A glutamate at the very end of the chain lends its negative charge to a site built from strands, loops and part of a helix. The target is a large ribosomal subunit protein bL12 C-terminal domain-containing protein from Amniota, and the binder is a nanobody. All structures and binding outcomes here are computed, and none comes from an experiment.

Target sequence: MGGMVPGAVPAATAPEAAEEDIPKQKERTHFTVCLTEAKPVDKVKLIKEIKNFVQGINLVQAKKLVESLPQEIKANVAKAEAEKIKQALEAVGGTAVLE

Starting nanobody: EVQLQASGGGLVQAGGSLRLSCAASGRTYSIKSMAWFRQAPGKEREFVTAIRLIDDDTSYTDSVKGRFTISRDNAKNTVYLEMNSLKPEDTAVYYCATATEFSSTIPSGPSEYAYWGQGTQVTVSS

Predicted starting complex, target first:
Amino acid sequence: MGGMVPGAVPAATAPEAAEEDIPKQKERTHFTVCLTEAKPVDKVKLIKEIKNFVQGINLVQAKKLVESLPQEIKANVAKAEAEKIKQALEAVGGTAVLE
Amino acid sequence: EVQLQASGGGLVQAGGSLRLSCAASGRTYSIKSMAWFRQAPGKEREFVTAIRLIDDDTSYTDSVKGRFTISRDNAKNTVYLEMNSLKPEDTAVYYCATATEFSSTIPSGPSEYAYWGQGTQVTVSS
């Protein structure tokens, strides 16, 4: 059982992206990825990674985005895609949350 | 969800000035551009001006250039429309709107804007 959302503890059965949820509320199928913080030492790498997720943005604009956090990076994507984006941002020094 | 509150409209004589405000609340970090549109009686809603928040780039429809200025207050998630040298043809309901997707060209079509305020009436008398 990896990182937990709040909820009842179900019996663990598989190590897949279906972190066990017995939902206490309506189950979500789509998520928004928000970048909330950036480590200064990784800023250049994070700026480059932002260009992969924000269509049409140039490097100057991506730098300004990273300098004006928090920012929504990708909206309304499937859980698996949201988690991949979060992991990619975290690998380059970003702090991302799924909402 | 973004909620928008437009205010500042009223009745003014031709040649006069007004300042409109549009305050955003809710998921304000999702906003990429903020715009003003207007709709006069019997006409379609038309683009007036917009600002892209990441770099403050602006766009204006030709009929308002030099008379209207869009600006914003970064700390308050608020945009302003300063309207000078008002003409009777500026009479309309003014709507603020937000786009939540980044665009390299500031969008002027109403379909590009996800959230809309209720509008504020501007009436310019002769």

Residues are numbered sequentially along each chain, without an antibody scheme. Each trial mutates the incumbent, the best design so far, and is compared with it.

Initially, the binder's CDR1 lies against the target's strands, with Arg27 forming salt bridges to target Glu72 and Glu99. Binder Ile54 and Asp55 in CDR2 meet the helix, and Phe102 in CDR3 covers the adjoining loop.

Trial 1 combines Y29L, D55L and F102Q, and computed binding goes down sharply. In the starting design, binder Tyr29 hydrogen-bonds to target Glu99, Asp55 bonds to target Gln61, and Phe102 rests on target Val54, Ile57 and Gln61. The variant cannot be placed reliably, plausibly because it gives up both aromatic rings and both hydrogen-bonding groups.

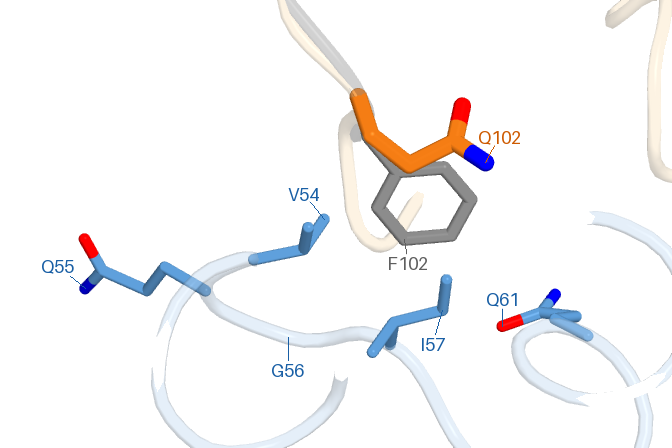
F102Q is overlaid on the earlier pose near target Val54, Ile57 and Gln61, with the old side chain gray, the new one orange and target residues blue. Each close-up shows one of several predicted models, with close polar atoms joined by dashes; the text counts only contacts that most of the models share.

Trial 2, with Y29F, S33N and A99T, is expected to reduce affinity. Binder Phe29 touches target Cys34 and Glu99 but loses tyrosine's hydrogen bond to Glu99 and its contact with Pro70. The other mutated positions make no lasting contact before or after, so the missing hydroxyl is the likeliest cause.

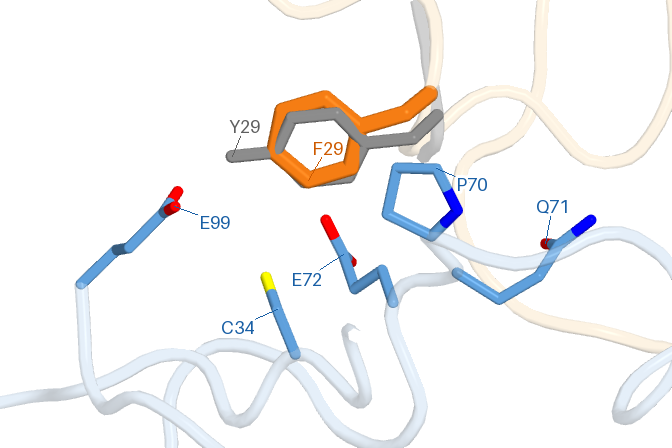
Y29F is shown with target Cys34, Pro70 and Glu99.

Trial 3 introduces K32N, T100S and S104A, and the variant is expected to be a weaker binder. Binder Lys32 hydrogen-bonds to target Gln71 and the Glu72 backbone, whereas the shorter asparagine only grazes Gln71. CDR3 gains contacts: Ser100 bonds to target Glu72, Glu101 bonds to the backbone of target Ala75, and Ala104 settles against target Gly56. These apparently fail to offset the loss in CDR1.

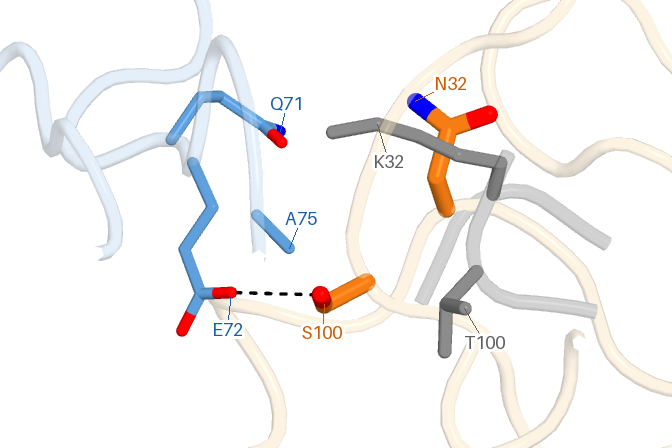
K32N and T100S appear beside target Gln71, Glu72 and Ala75.

Trial 4 makes S30I, K32Y and S108R, which together are expected to enhance affinity greatly, and the variant becomes the incumbent. Binder Tyr32 keeps the bond to the target's Glu72 backbone and trades the Gln71 hydrogen bond for packing against Leu65 and Gln71. The backbones of binder Tyr29 and Ile31 now bond to that glutamine, although Arg27 loses its bridge to target Glu72 and Ile54 leaves target Lys64. Binder Ile30 touches target Glu72 as serine does, and Arg108 has no stable partner. The new ring, which offers both nonpolar surface and a hydroxyl, is a plausible source of the gain, but it is not tested alone.

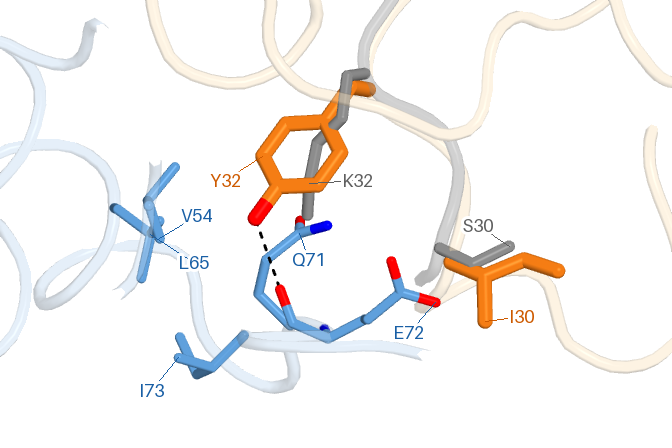
K32Y and S30I are drawn with target Leu65, Gln71 and Glu72.

In trial 5, I30S, Y32P and E101R send computed binding far down. No dependable complex emerges. Proline cannot reproduce the packing or hydrogen bond of binder Tyr32 and may distort CDR1, though its effect is not separated from the others.

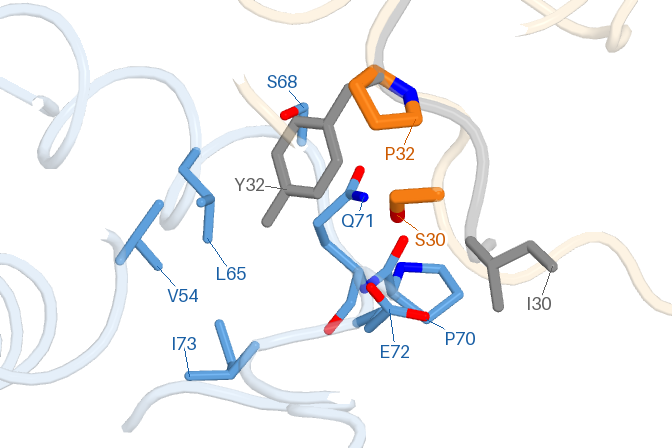
I30S and Y32P are overlaid on the earlier pose near target Leu65, Gln71 and Glu72.

Trial 6 pairs I30S with E101K, and computed binding goes up, so both are carried into a new incumbent. The restored binder Ser30 still touches target Glu72, and Arg27 regains its salt bridge to that glutamate, perhaps because serine leaves more room. Binder position 101 has no persistent contact as either residue, so the contacts do not explain any contribution from its charge reversal.

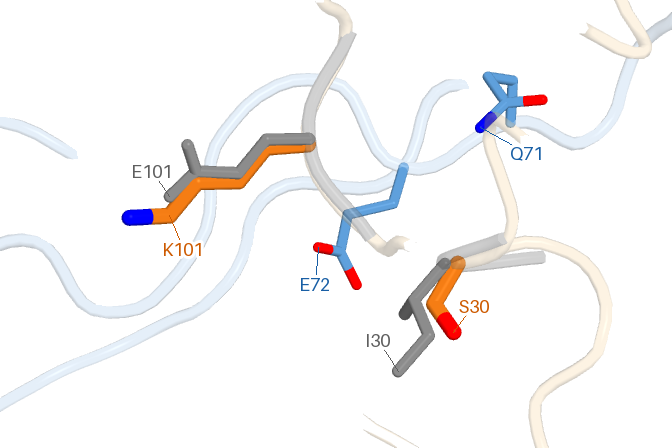
I30S and E101K are shown with target Gln71 and Glu72.

Trial 7 brings F102Y, R108L and P110E, and a much weaker binder is expected. Of the residues replaced, only Phe102 sits steadily on the target, against Val54, Gly56, Ile57 and Gln61. An added hydroxyl may suit this largely nonpolar patch poorly, or losing binder Pro110 may reshape CDR3. The variant's placement is too uncertain to decide.

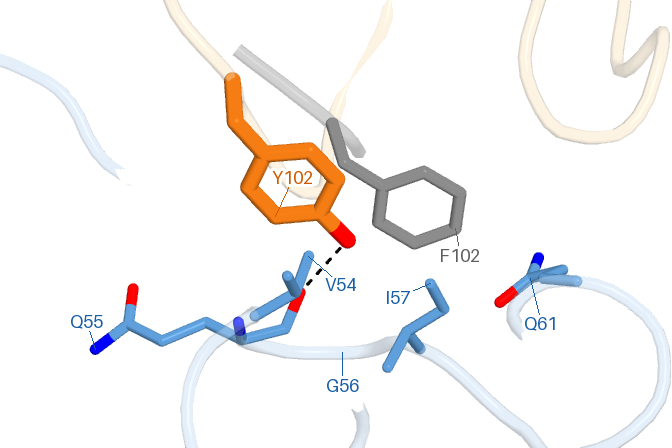
F102Y appears with target Val54, Gly56, Ile57 and Gln61.

In trial 8, S30N and D55Q are expected to reduce affinity substantially. The incumbent's Ser30 lies against target Glu72, and its Asp55 bonds to target Gln61. Both replacements are larger, and glutamine removes a negative charge near target Lys64. Either change could explain why the model finds no clear binding mode.

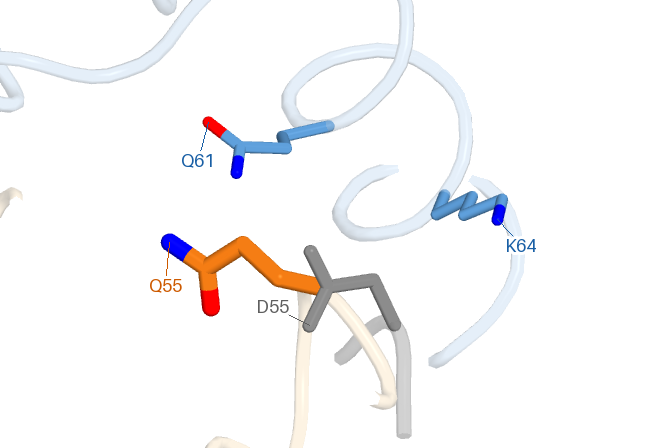
D55Q is superimposed on the earlier pose beside target Gln61 and Lys64.

Trial 9 applies Y32R, R52S and I54D, and computed binding falls steeply. Charged groups replace binder Tyr32, which lies against target Leu65, and Ile54, which now leans on target Gln61. Binder Arg52 only brushes that glutamine. Burying charge at these packing positions is probably costly, although no reliable structure confirms it.

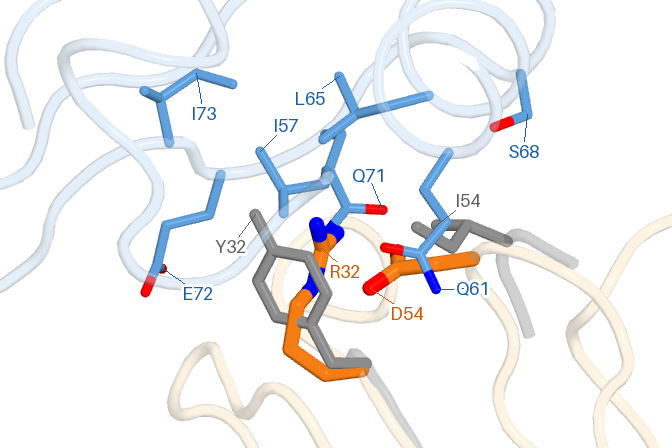
Y32R and I54D are overlaid on the earlier pose near target Gln61, Leu65 and Gln71.

Trial 10, carrying R27S and Y29R, is expected to yield a far weaker binder. Serine cannot form the salt bridges of binder Arg27 to target Glu72 and Glu99, and arginine lacks the ring that Tyr29 lays on target Cys34 and Pro70. The complex is left ill defined, suggesting that moving the positive charge along the loop is no substitute.

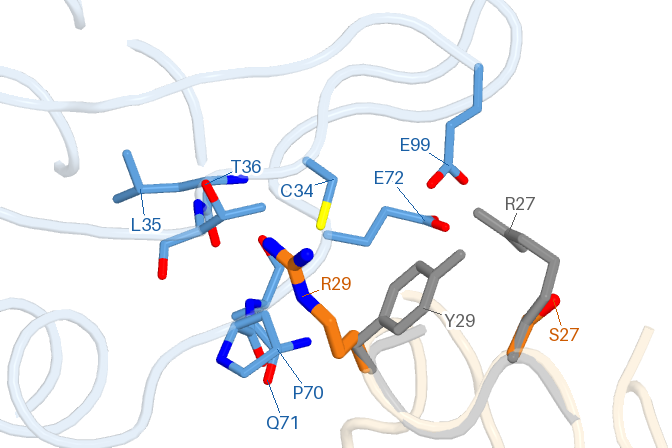
Y29R and R27S are placed on the earlier pose with target Cys34, Pro70, Glu72 and Glu99.

With Y29F and Y32N in trial 11, computed binding drops a long way. Binder position 29 loses the hydroxyl that bonds to target Glu99, and position 32 loses the ring that reaches target Leu65. No trustworthy arrangement is found, consistent with both tyrosines helping to seat CDR1.

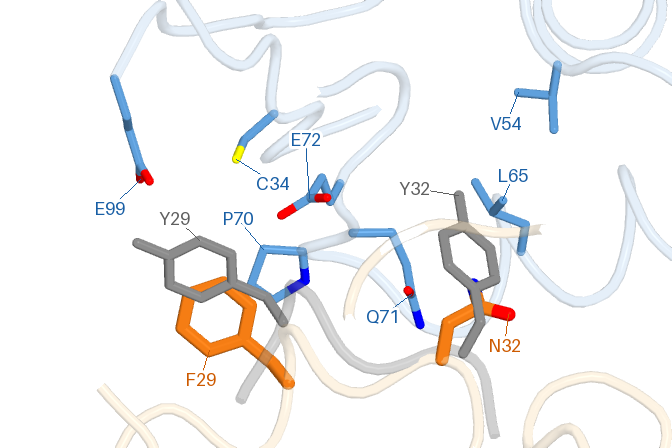
Y29F and Y32N are shown among target Cys34, Leu65, Gln71 and Glu99.

Trial 12 combines R27L, S30N and D55V, and a large reduction in affinity is expected. Nonpolar side chains cannot replace the salt bridges of binder Arg27 or the bond from Asp55 to target Gln61. The variant has no well-supported orientation, and the share due to S30N is unknown.

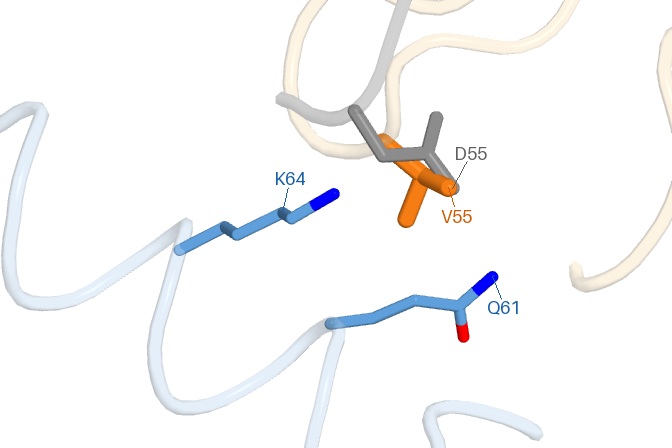
D55V is overlaid on the earlier pose beside target Gln61 and Lys64.

In trial 13, Y29I and D55H lower computed binding markedly. Isoleucine remains hydrophobic but offers neither a flat ring for target Pro70 nor a donor for target Glu99. Histidine puts a bulkier, mostly neutral group opposite target Gln61. Without a credible complex, either remains a possible cause.

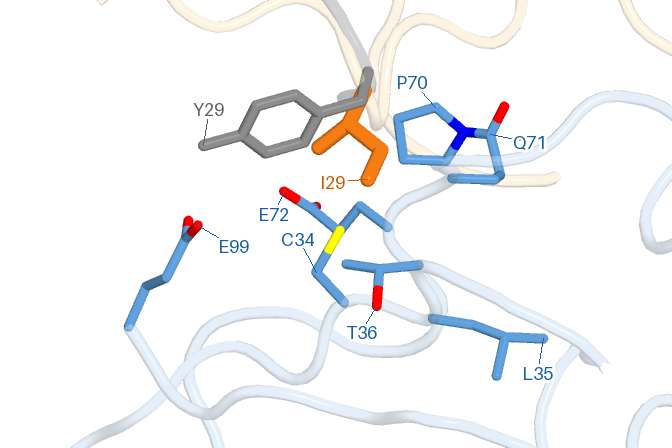
Y29I is superimposed on the earlier pose near target Cys34, Pro70 and Glu99.

Trial 14 makes Y29F and R52M, and the result is expected to be a much weaker binder. Binder Phe29 retains the packing on target Cys34, Pro70 and Glu99, along with its backbone bonds to Gln71 and Glu72, but the hydrogen bond to Glu99 disappears. Binder Ile31 also loses its backbone bond to target Gln71, and Met52 lacks arginine's glancing contact with target Gln61. Together with trial 2, this points to the tyrosine hydroxyl, though neither trial isolates it.

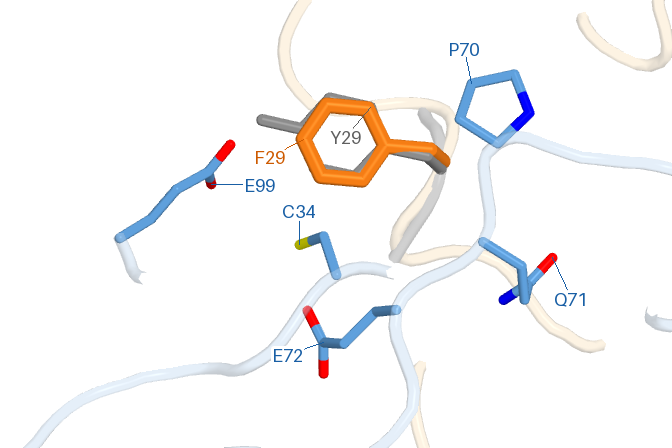
Y29F is drawn with target Cys34, Pro70, Gln71 and Glu99.

Trial 15 joins Y29F, D55Y and F102L, and computed binding goes down heavily. Besides removing the same hydroxyl, the mutations put a large ring opposite target Gln61 and a smaller, nonaromatic side chain over target Val54 and Ile57. All three CDRs may suffer, and the binding geometry is unresolved.

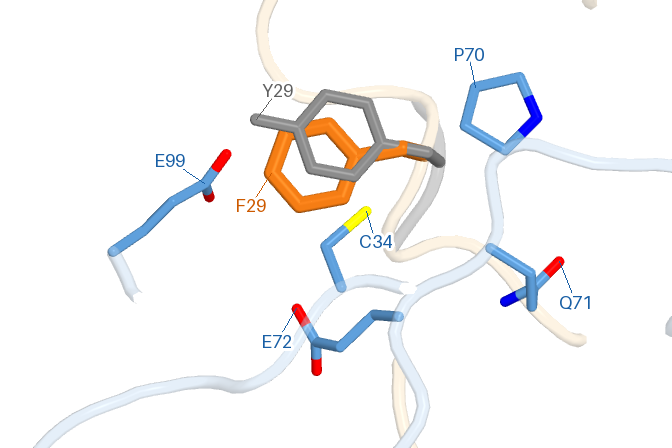
Y29F is overlaid on the earlier pose with target Cys34, Pro70 and Glu99.

In trial 16, R27K and Y32R are expected to reduce affinity severely. Lysine keeps the charge of binder Arg27 but may span target Glu72 and Glu99 less well than a forked guanidinium. As in trial 9, arginine replaces the ring next to target Leu65, and the variant cannot be positioned with confidence.

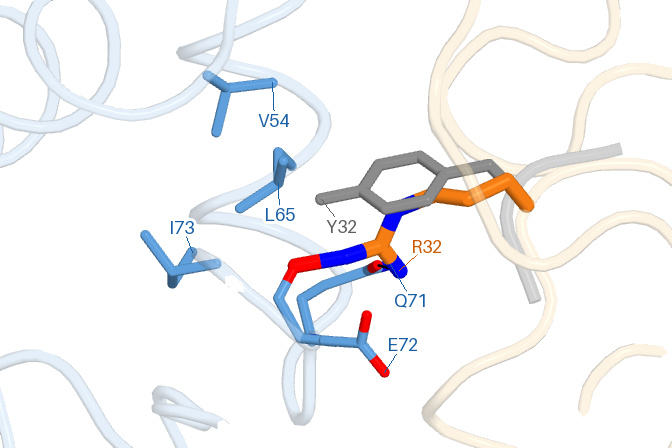
Y32R appears beside target Leu65, Gln71 and Glu72.

The best design overall is the incumbent from trial 6. It differs from the start by K32Y, E101K and S108R, has a confidently modelled interface, and is expected to be a far stronger binder.

Final nanobody: EVQLQASGGGLVQAGGSLRLSCAASGRTYSIYSMAWFRQAPGKEREFVTAIRLIDDDTSYTDSVKGRFTISRDNAKNTVYLEMNSLKPEDTAVYYCATATKFSSTIPRGPSEYAYWGQGTQVTVSS

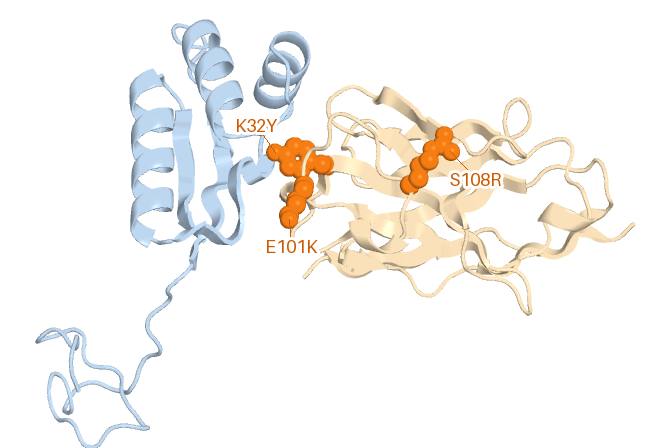
The final complex shows the target in pale blue and the binder in pale orange, with side chains that differ from the start as orange spheres.

Against this target, the predictions favor a CDR1 that combines backbone hydrogen bonds to target Gln71 and Glu72 with specific side chains. These are an arginine at binder position 27 to bridge target Glu72 and Glu99, a tyrosine at 29 to cover target Cys34 and Pro70 while bonding to Glu99, a small serine at 30, and a tyrosine at 32 to reach target Leu65 and the Glu72 backbone. Elsewhere they favor binder Ile54 and Asp55 against target Gln61, and binder Phe102 on the target's nonpolar loop patch. Because the mutations come in groups, each preference is an inference. The predictions argue against removing the Tyr29 hydroxyl, putting short or charged residues at 32, and replacing Arg27, Asp55 or Phe102, even with similar side chains.